Designing a nanobody against a Bacteroides lanthionine synthetase C-like protein

The site on this lanthionine synthetase C-like protein from Bacteroides poses a problem of mixed chemistry. Acidic and basic side chains share the surface with a small hydrophobic patch and with exposed backbone where a helix turns into a loop. A binder has to pair charges, cover the greasy patch and supply hydrogen bonds all in one pose. Every structure and outcome here is computational: a predicted interface, not an experiment, decides how each variant fares.

Target sequence: MMNQIVLRQIADFQMLNGSFNSNLGLFNGKMGIALFFFFYAQSVHCDLYEEFAGELLDDICNNLSTHLPITFGDGLCGIGWGVEFMKRQGFIEGETDEILYEIDMRIMERDLRRISDISFETGLEGIVTYIQSRINSSRVIRNRQPYDCTYLMELETACQKADISYNLNQYDMDEVWNRVLRLFSSSFTQDEKDSWKKGLTIIGANYE

Starting nanobody: EVQLVESGGGLVQAGGSLRLSCVASGITSSSNPLAWYRQPPGNERDWVATIRLDKTRYADSVKGRFTVSRDNAKNTLYLQMNSLEPEDTATYYCWDNRRQIWGQGTLVTVSS

Numbering runs sequentially along each chain, not by an antibody scheme. At the start, the binder's CDR2 faces target Q42, D47, E50 and the G90–E93 loop. CDR3 lies against the helix end at target K87–Q89 and reaches V140 and I141 on another helix, while framework E44 pairs with target R142. Each variant is built on the current lead, initially this design, and compared with it.

The first swap is W95F in CDR3, where the tryptophan rests on target V140 and I141. In silico, affinity improves over the starting design, and this variant becomes the current lead. F95 covers the same patch. Around it, binder W47 meets target E93, Q100 reaches target V140, and R57 trades its salt bridge with target E93 for one with E50, while R52 and N97 give up some contact. The smaller ring probably lets the nanobody settle differently while keeping the aliphatic patch covered.

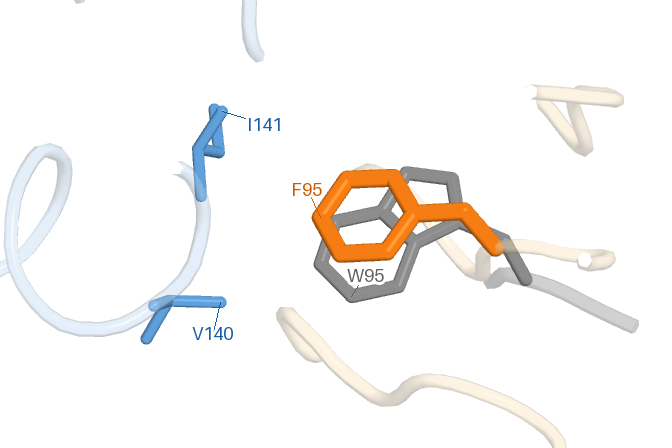
W95F beside target V140 and I141, with the old side chain in gray, the new one in orange and target residues in blue. Here and below, any dashes link polar atoms that lie close in one sampled model; the description keeps to bonds found in a majority of the models.

Q100E changes a CDR3 glutamine that lies against target R88 and V140. The swap is predicted to make the nanobody bind worse, and it is dropped. E100 keeps that packing and hydrogen-bonds to target N136, but the framework loses the E44 salt bridge to target R144 and the R45 backbone hydrogen bond to target R142. An acid near an arginine looks attractive, yet no salt bridge to R88 appears, so the cost of desolvating a charge beside V140 may go unpaid.

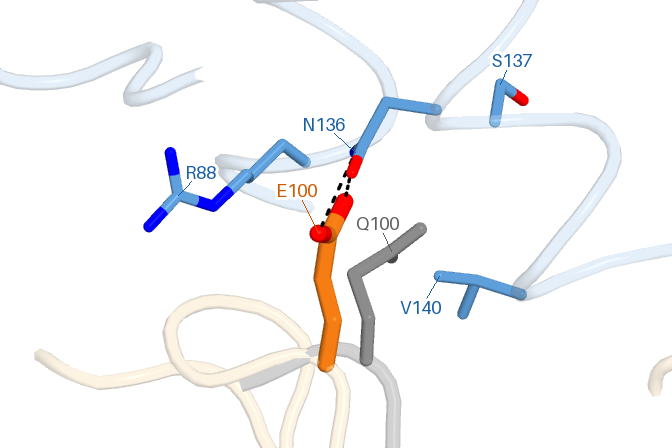
Q100E with target R88, N136, S137 and V140.

R52I and R98V come together. In CDR2, R52 hydrogen-bonds to target Q42 and the Q89 backbone and leans on Q89 and F91. In CDR3, R98 bonds through its backbone to target R88 and forms a salt bridge with target D174. The prediction: a far worse binder, with no reliable pose. Short, branched hydrocarbons have neither the reach nor the polar groups of arginine, though the loss cannot be assigned to either swap alone.

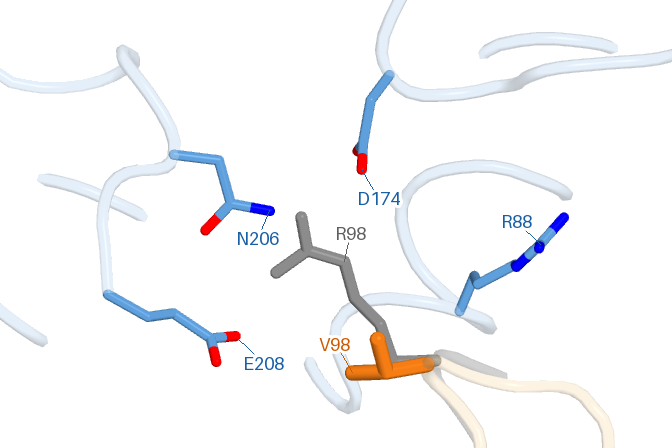
R98V, laid onto the earlier design's pose, with target R88, D174, N206 and E208.

P33T replaces a CDR1 proline that sits against target Q89 and G90. With this swap, modelled binding weakens, so the proline stays. T33 adds a hydrogen bond to the Q89 backbone but lets go of G90, which binder R52 now touches. The rigid ring may shape CDR1 and fit this turn in a way that the new bond does not repay.

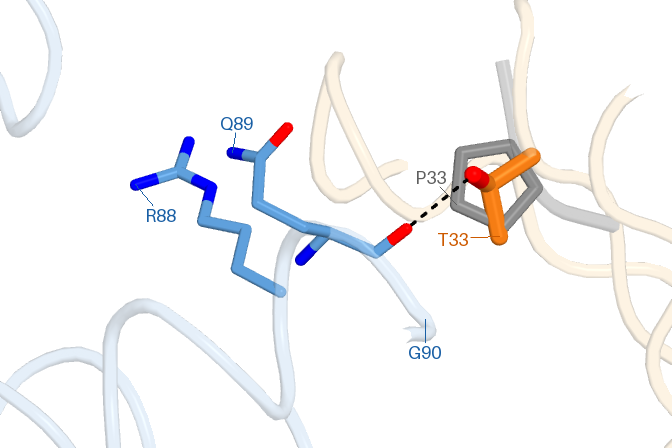
P33T with target R88, Q89 and G90.

S29L and S31N alter CDR1 serines that only graze target E208. After these swaps, the binder is expected to show about the same affinity as the current lead, which is kept. Neither new side chain holds a lasting contact, consistent with positions at the rim of the interface. Binder R52 shifts from the target's Q89 backbone toward G90 and E50, with no evident net benefit.

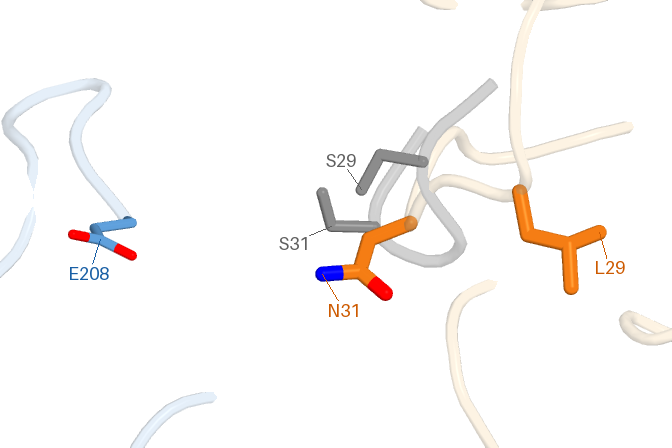
S29L and S31N with target E208.

The next variant combines R52K, at the arginine touching target Q42, Q89 and F91, with F95L, at the ring on target V140 and I141. It is computed to be a much looser binder than the current lead. K52 still hydrogen-bonds to Q42 and Q89 but loses the packing on Q89 and F91. L95 leaves the hydrophobic patch and merely brushes target S138, and binder E44 and R45 both release target R142. Keeping the charge at one position and the greasiness at the other seems insufficient without the flat shapes, although the two effects are not separated here.

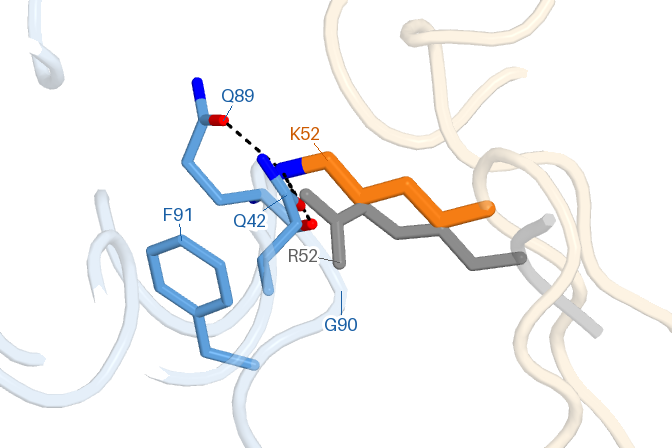
R52K with target Q42, Q89, G90 and F91.

T50V removes the CDR2 hydroxyl of a threonine that hydrogen-bonds to and packs against target E93, and F95G removes the side chain over target V140 and I141. In silico, affinity falls steeply, and the complex has no trustworthy arrangement. Valine cannot donate to a carboxylate and glycine cannot cover a hydrophobic patch, so either could be responsible.

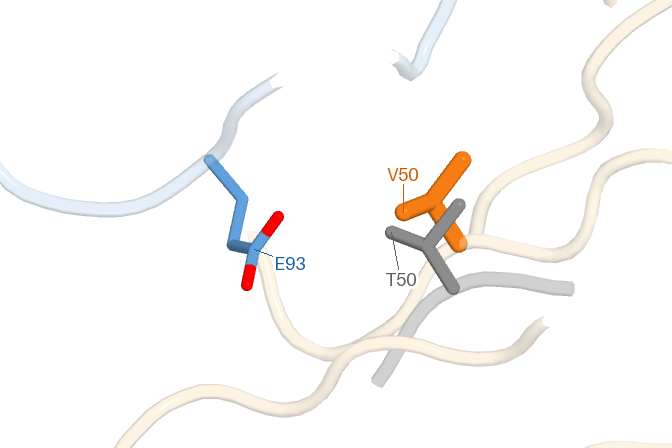
T50V with target E93.

F95W restores the original tryptophan at target V140 and I141, while Q100K replaces the glutamine against target R88 and V140. The pair is predicted to make binding much worse, with no dependable pose. This variant differs from the starting design only by K100, and that design does dock, so the lysine is the likelier culprit. Its positive charge would sit close to target R88.

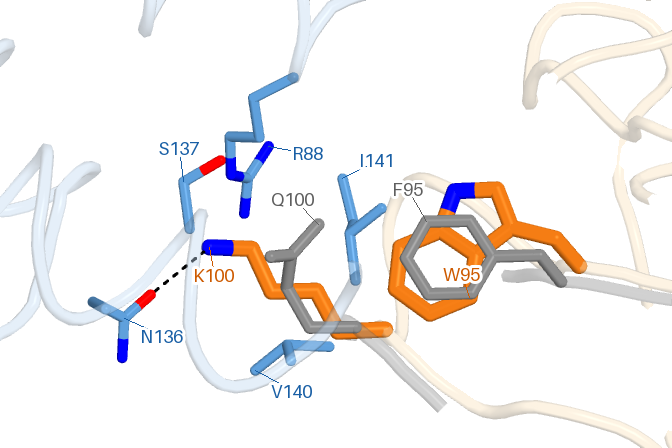
Q100K and F95W with target R88, N136, S137, V140 and I141.

R52W replaces the arginine bonded to target Q42 and Q89, and N97W replaces a CDR3 asparagine bonded to the backbone of target K87. The modelled result: a far poorer binder that finds no convincing placement. Bulky indoles may crowd the helix end and disrupt its hydrogen bonds, but their separate effects are unknown.

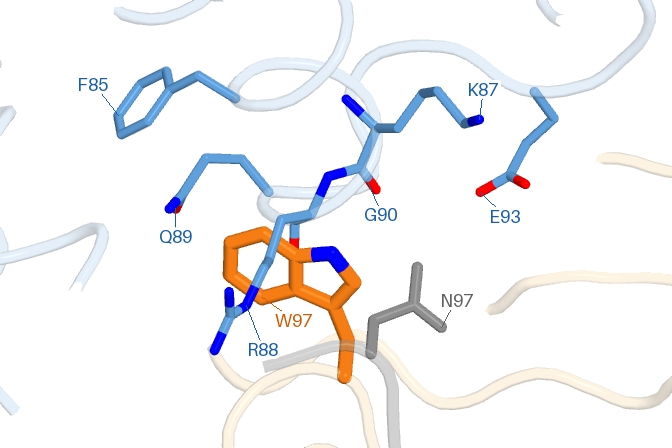
N97W, laid onto the earlier design's pose, with target F85, K87, R88, Q89, G90 and E93.

R57Y changes a CDR2 arginine that pairs with target E50 and hydrogen-bonds to the backbone of target G90 and F91. It comes with R98H, at the arginine contacting target R88 and D174. With these swaps, predicted binding weakens sharply and the pose becomes uncertain. Tyrosine is neutral and histidine mostly so, and the combined loss of long cations facing target acids is a plausible cause.

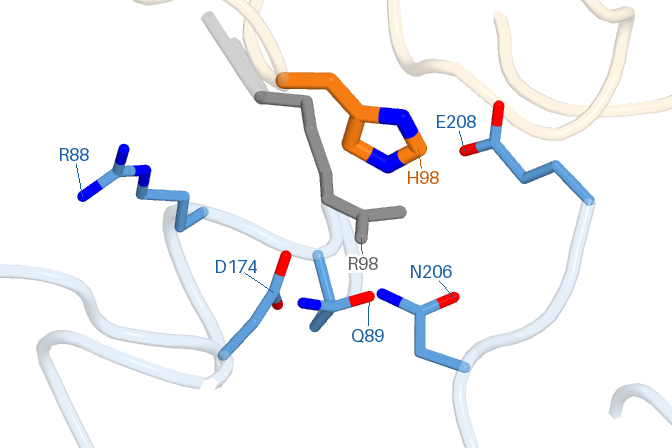
R98H, laid onto the earlier design's pose, with target R88, Q89, D174, N206 and E208.

T50K lengthens the residue bonded to target E93, and R98W replaces the partner of target D174 and R88. After these swaps, the binder is expected to show a large loss in affinity, and no pose is well supported. Lysine could in principle pair with E93, while tryptophan cannot form the salt bridge to D174. Without a settled structure, neither can be singled out.

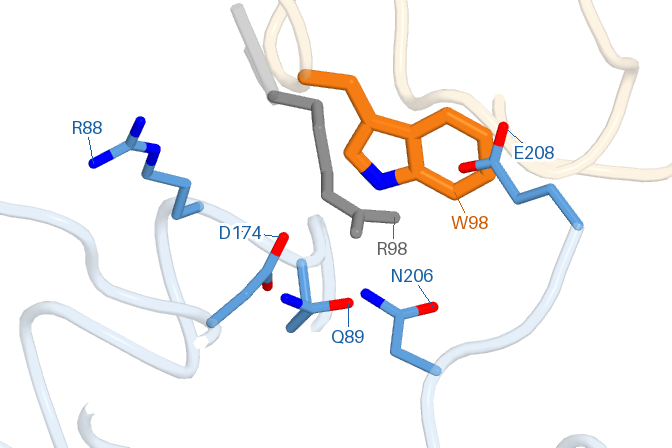
R98W, laid onto the earlier design's pose, with target R88, Q89, D174, N206 and E208.

F95L is now evaluated alone, again replacing the ring on target V140 and I141. The result is computed to be a much looser binder than the current lead, without a reliable pose. Leucine is therefore enough to cause a large predicted loss, which suggests that this patch wants an aromatic face. The contacts do not explain why the variant that also carried R52K kept a pose.

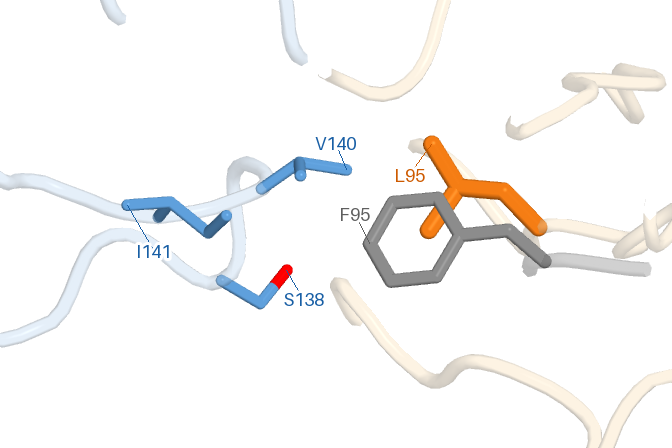
F95L with target S138, V140 and I141.

L53N changes a CDR2 leucine that rests on target Q42, and N97T changes the asparagine bonded to the target K87 backbone. In silico, affinity improves, and both swaps are carried into the current lead. N53 makes only glancing contact with Q42. T97 gives up the K87 bond, packs against target R88 and hydrogen-bonds to it through its own backbone. A compact, branched residue may seat CDR3 better, and a polar residue may suit the edge near Q42, but neither swap is tested alone.

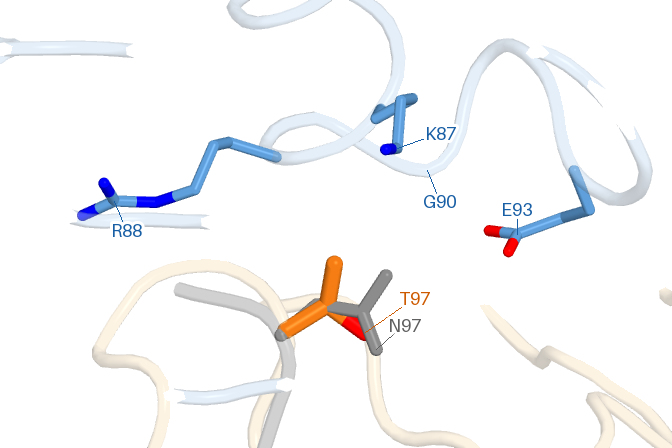
N97T with target K87, R88, G90 and E93.

T50K returns at the threonine bonded to target E93, this time with R57A, which truncates the arginine contacting target E50, G90 and F91. Together they are predicted to make the nanobody bind far worse. K50 does form a salt bridge with E93 and bonds to the G90 backbone, and binder R99 gains a salt bridge with target E208. However, A57 only touches E93, and binder E44 and R45 lose their bonds to target R144 and R142, respectively. The new ion pairs apparently cannot replace the network they come at the expense of.

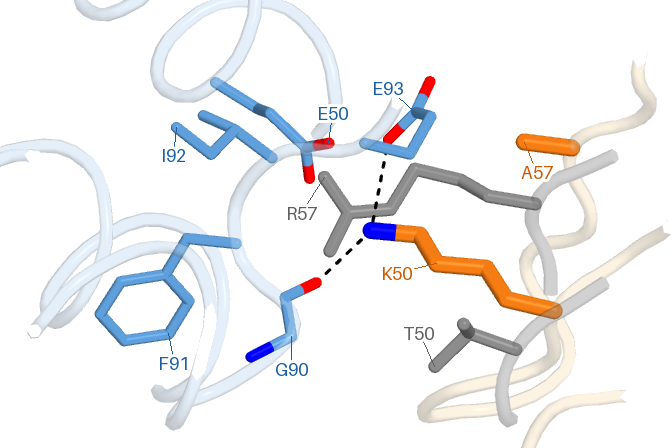
T50K and R57A with target E50, G90, F91, I92 and E93.

R98T shortens an arginine that, in the current lead, bonds through its backbone to target R88 and lies against target Y207. The prediction: a worse binder, so the arginine stays. T98 preserves the backbone bond but no longer reaches Y207, which suggests that the long side chain contributes in its own right.

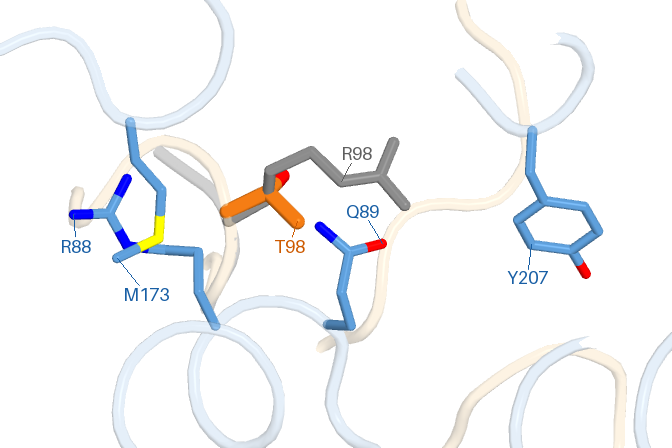
R98T with target R88, Q89, M173 and Y207.

T50Y replaces the threonine at target E93, and Q100Y replaces a glutamine that now hydrogen-bonds to target N136 as well as touching R88 and V140. With these swaps, modelled binding weakens greatly and no credible pose remains. One or both rings may be too large for spaces that smaller polar residues fill.

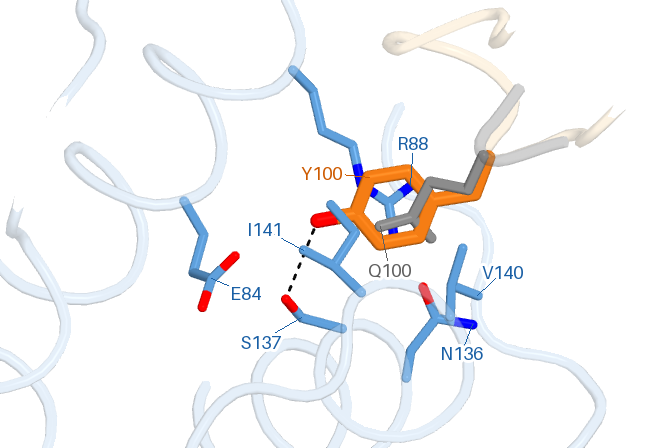
Q100Y with target E84, R88, N136, S137, V140 and I141.

The best design overall carries W95F, L53N and N97T. It is predicted to bind far better than the start, although its modelled interface is only moderately confident.

Final nanobody: EVQLVESGGGLVQAGGSLRLSCVASGITSSSNPLAWYRQPPGNERDWVATIRNDKTRYADSVKGRFTVSRDNAKNTLYLQMNSLEPEDTATYYCFDTRRQIWGQGTLVTVSS

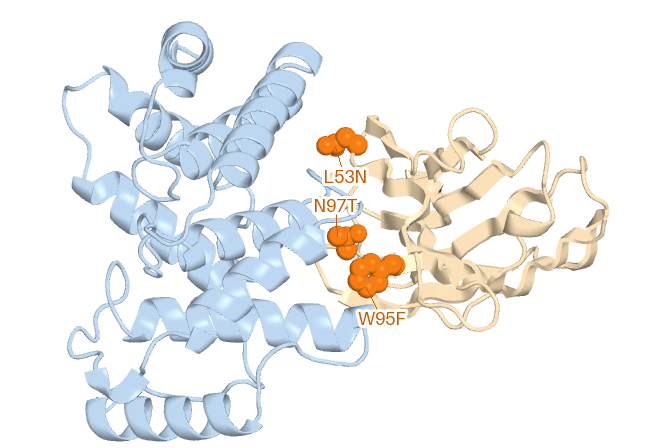
The whole final complex, with the target in pale blue, the binder in pale orange and the side chains that differ from the start as orange spheres.

For this target, the predictions favor an aromatic ring at binder position 95 over target V140, with phenylalanine ahead of tryptophan and well ahead of leucine. They favor proline at 33 against target Q89 and G90, neutral glutamine at 100 between target R88, N136 and V140, and arginine at 98 reaching target Y207. Threonine at 97 against target R88 is favored together with asparagine at 53.

In CDR2, the preferred arrangement keeps T50 on target E93, R52 on target Q42, Q89 and F91, and R57 on target E50 and the G90–F91 backbone, though these positions change only in paired swaps. Binder K55, pairing with target D47 and E50, and framework E44 and R45, holding target R142 and R144, are never swapped, but several variants with weaker predicted binding lose some of those framework contacts. Positions 29 and 31 appear to tolerate change. The predictions argue against a charge at 100, a non-aromatic residue at 95, stripping out the interface arginines and loading the polar positions with bulky rings. A new hydrogen bond or salt bridge is no reason to expect tighter binding if existing contacts are lost with it.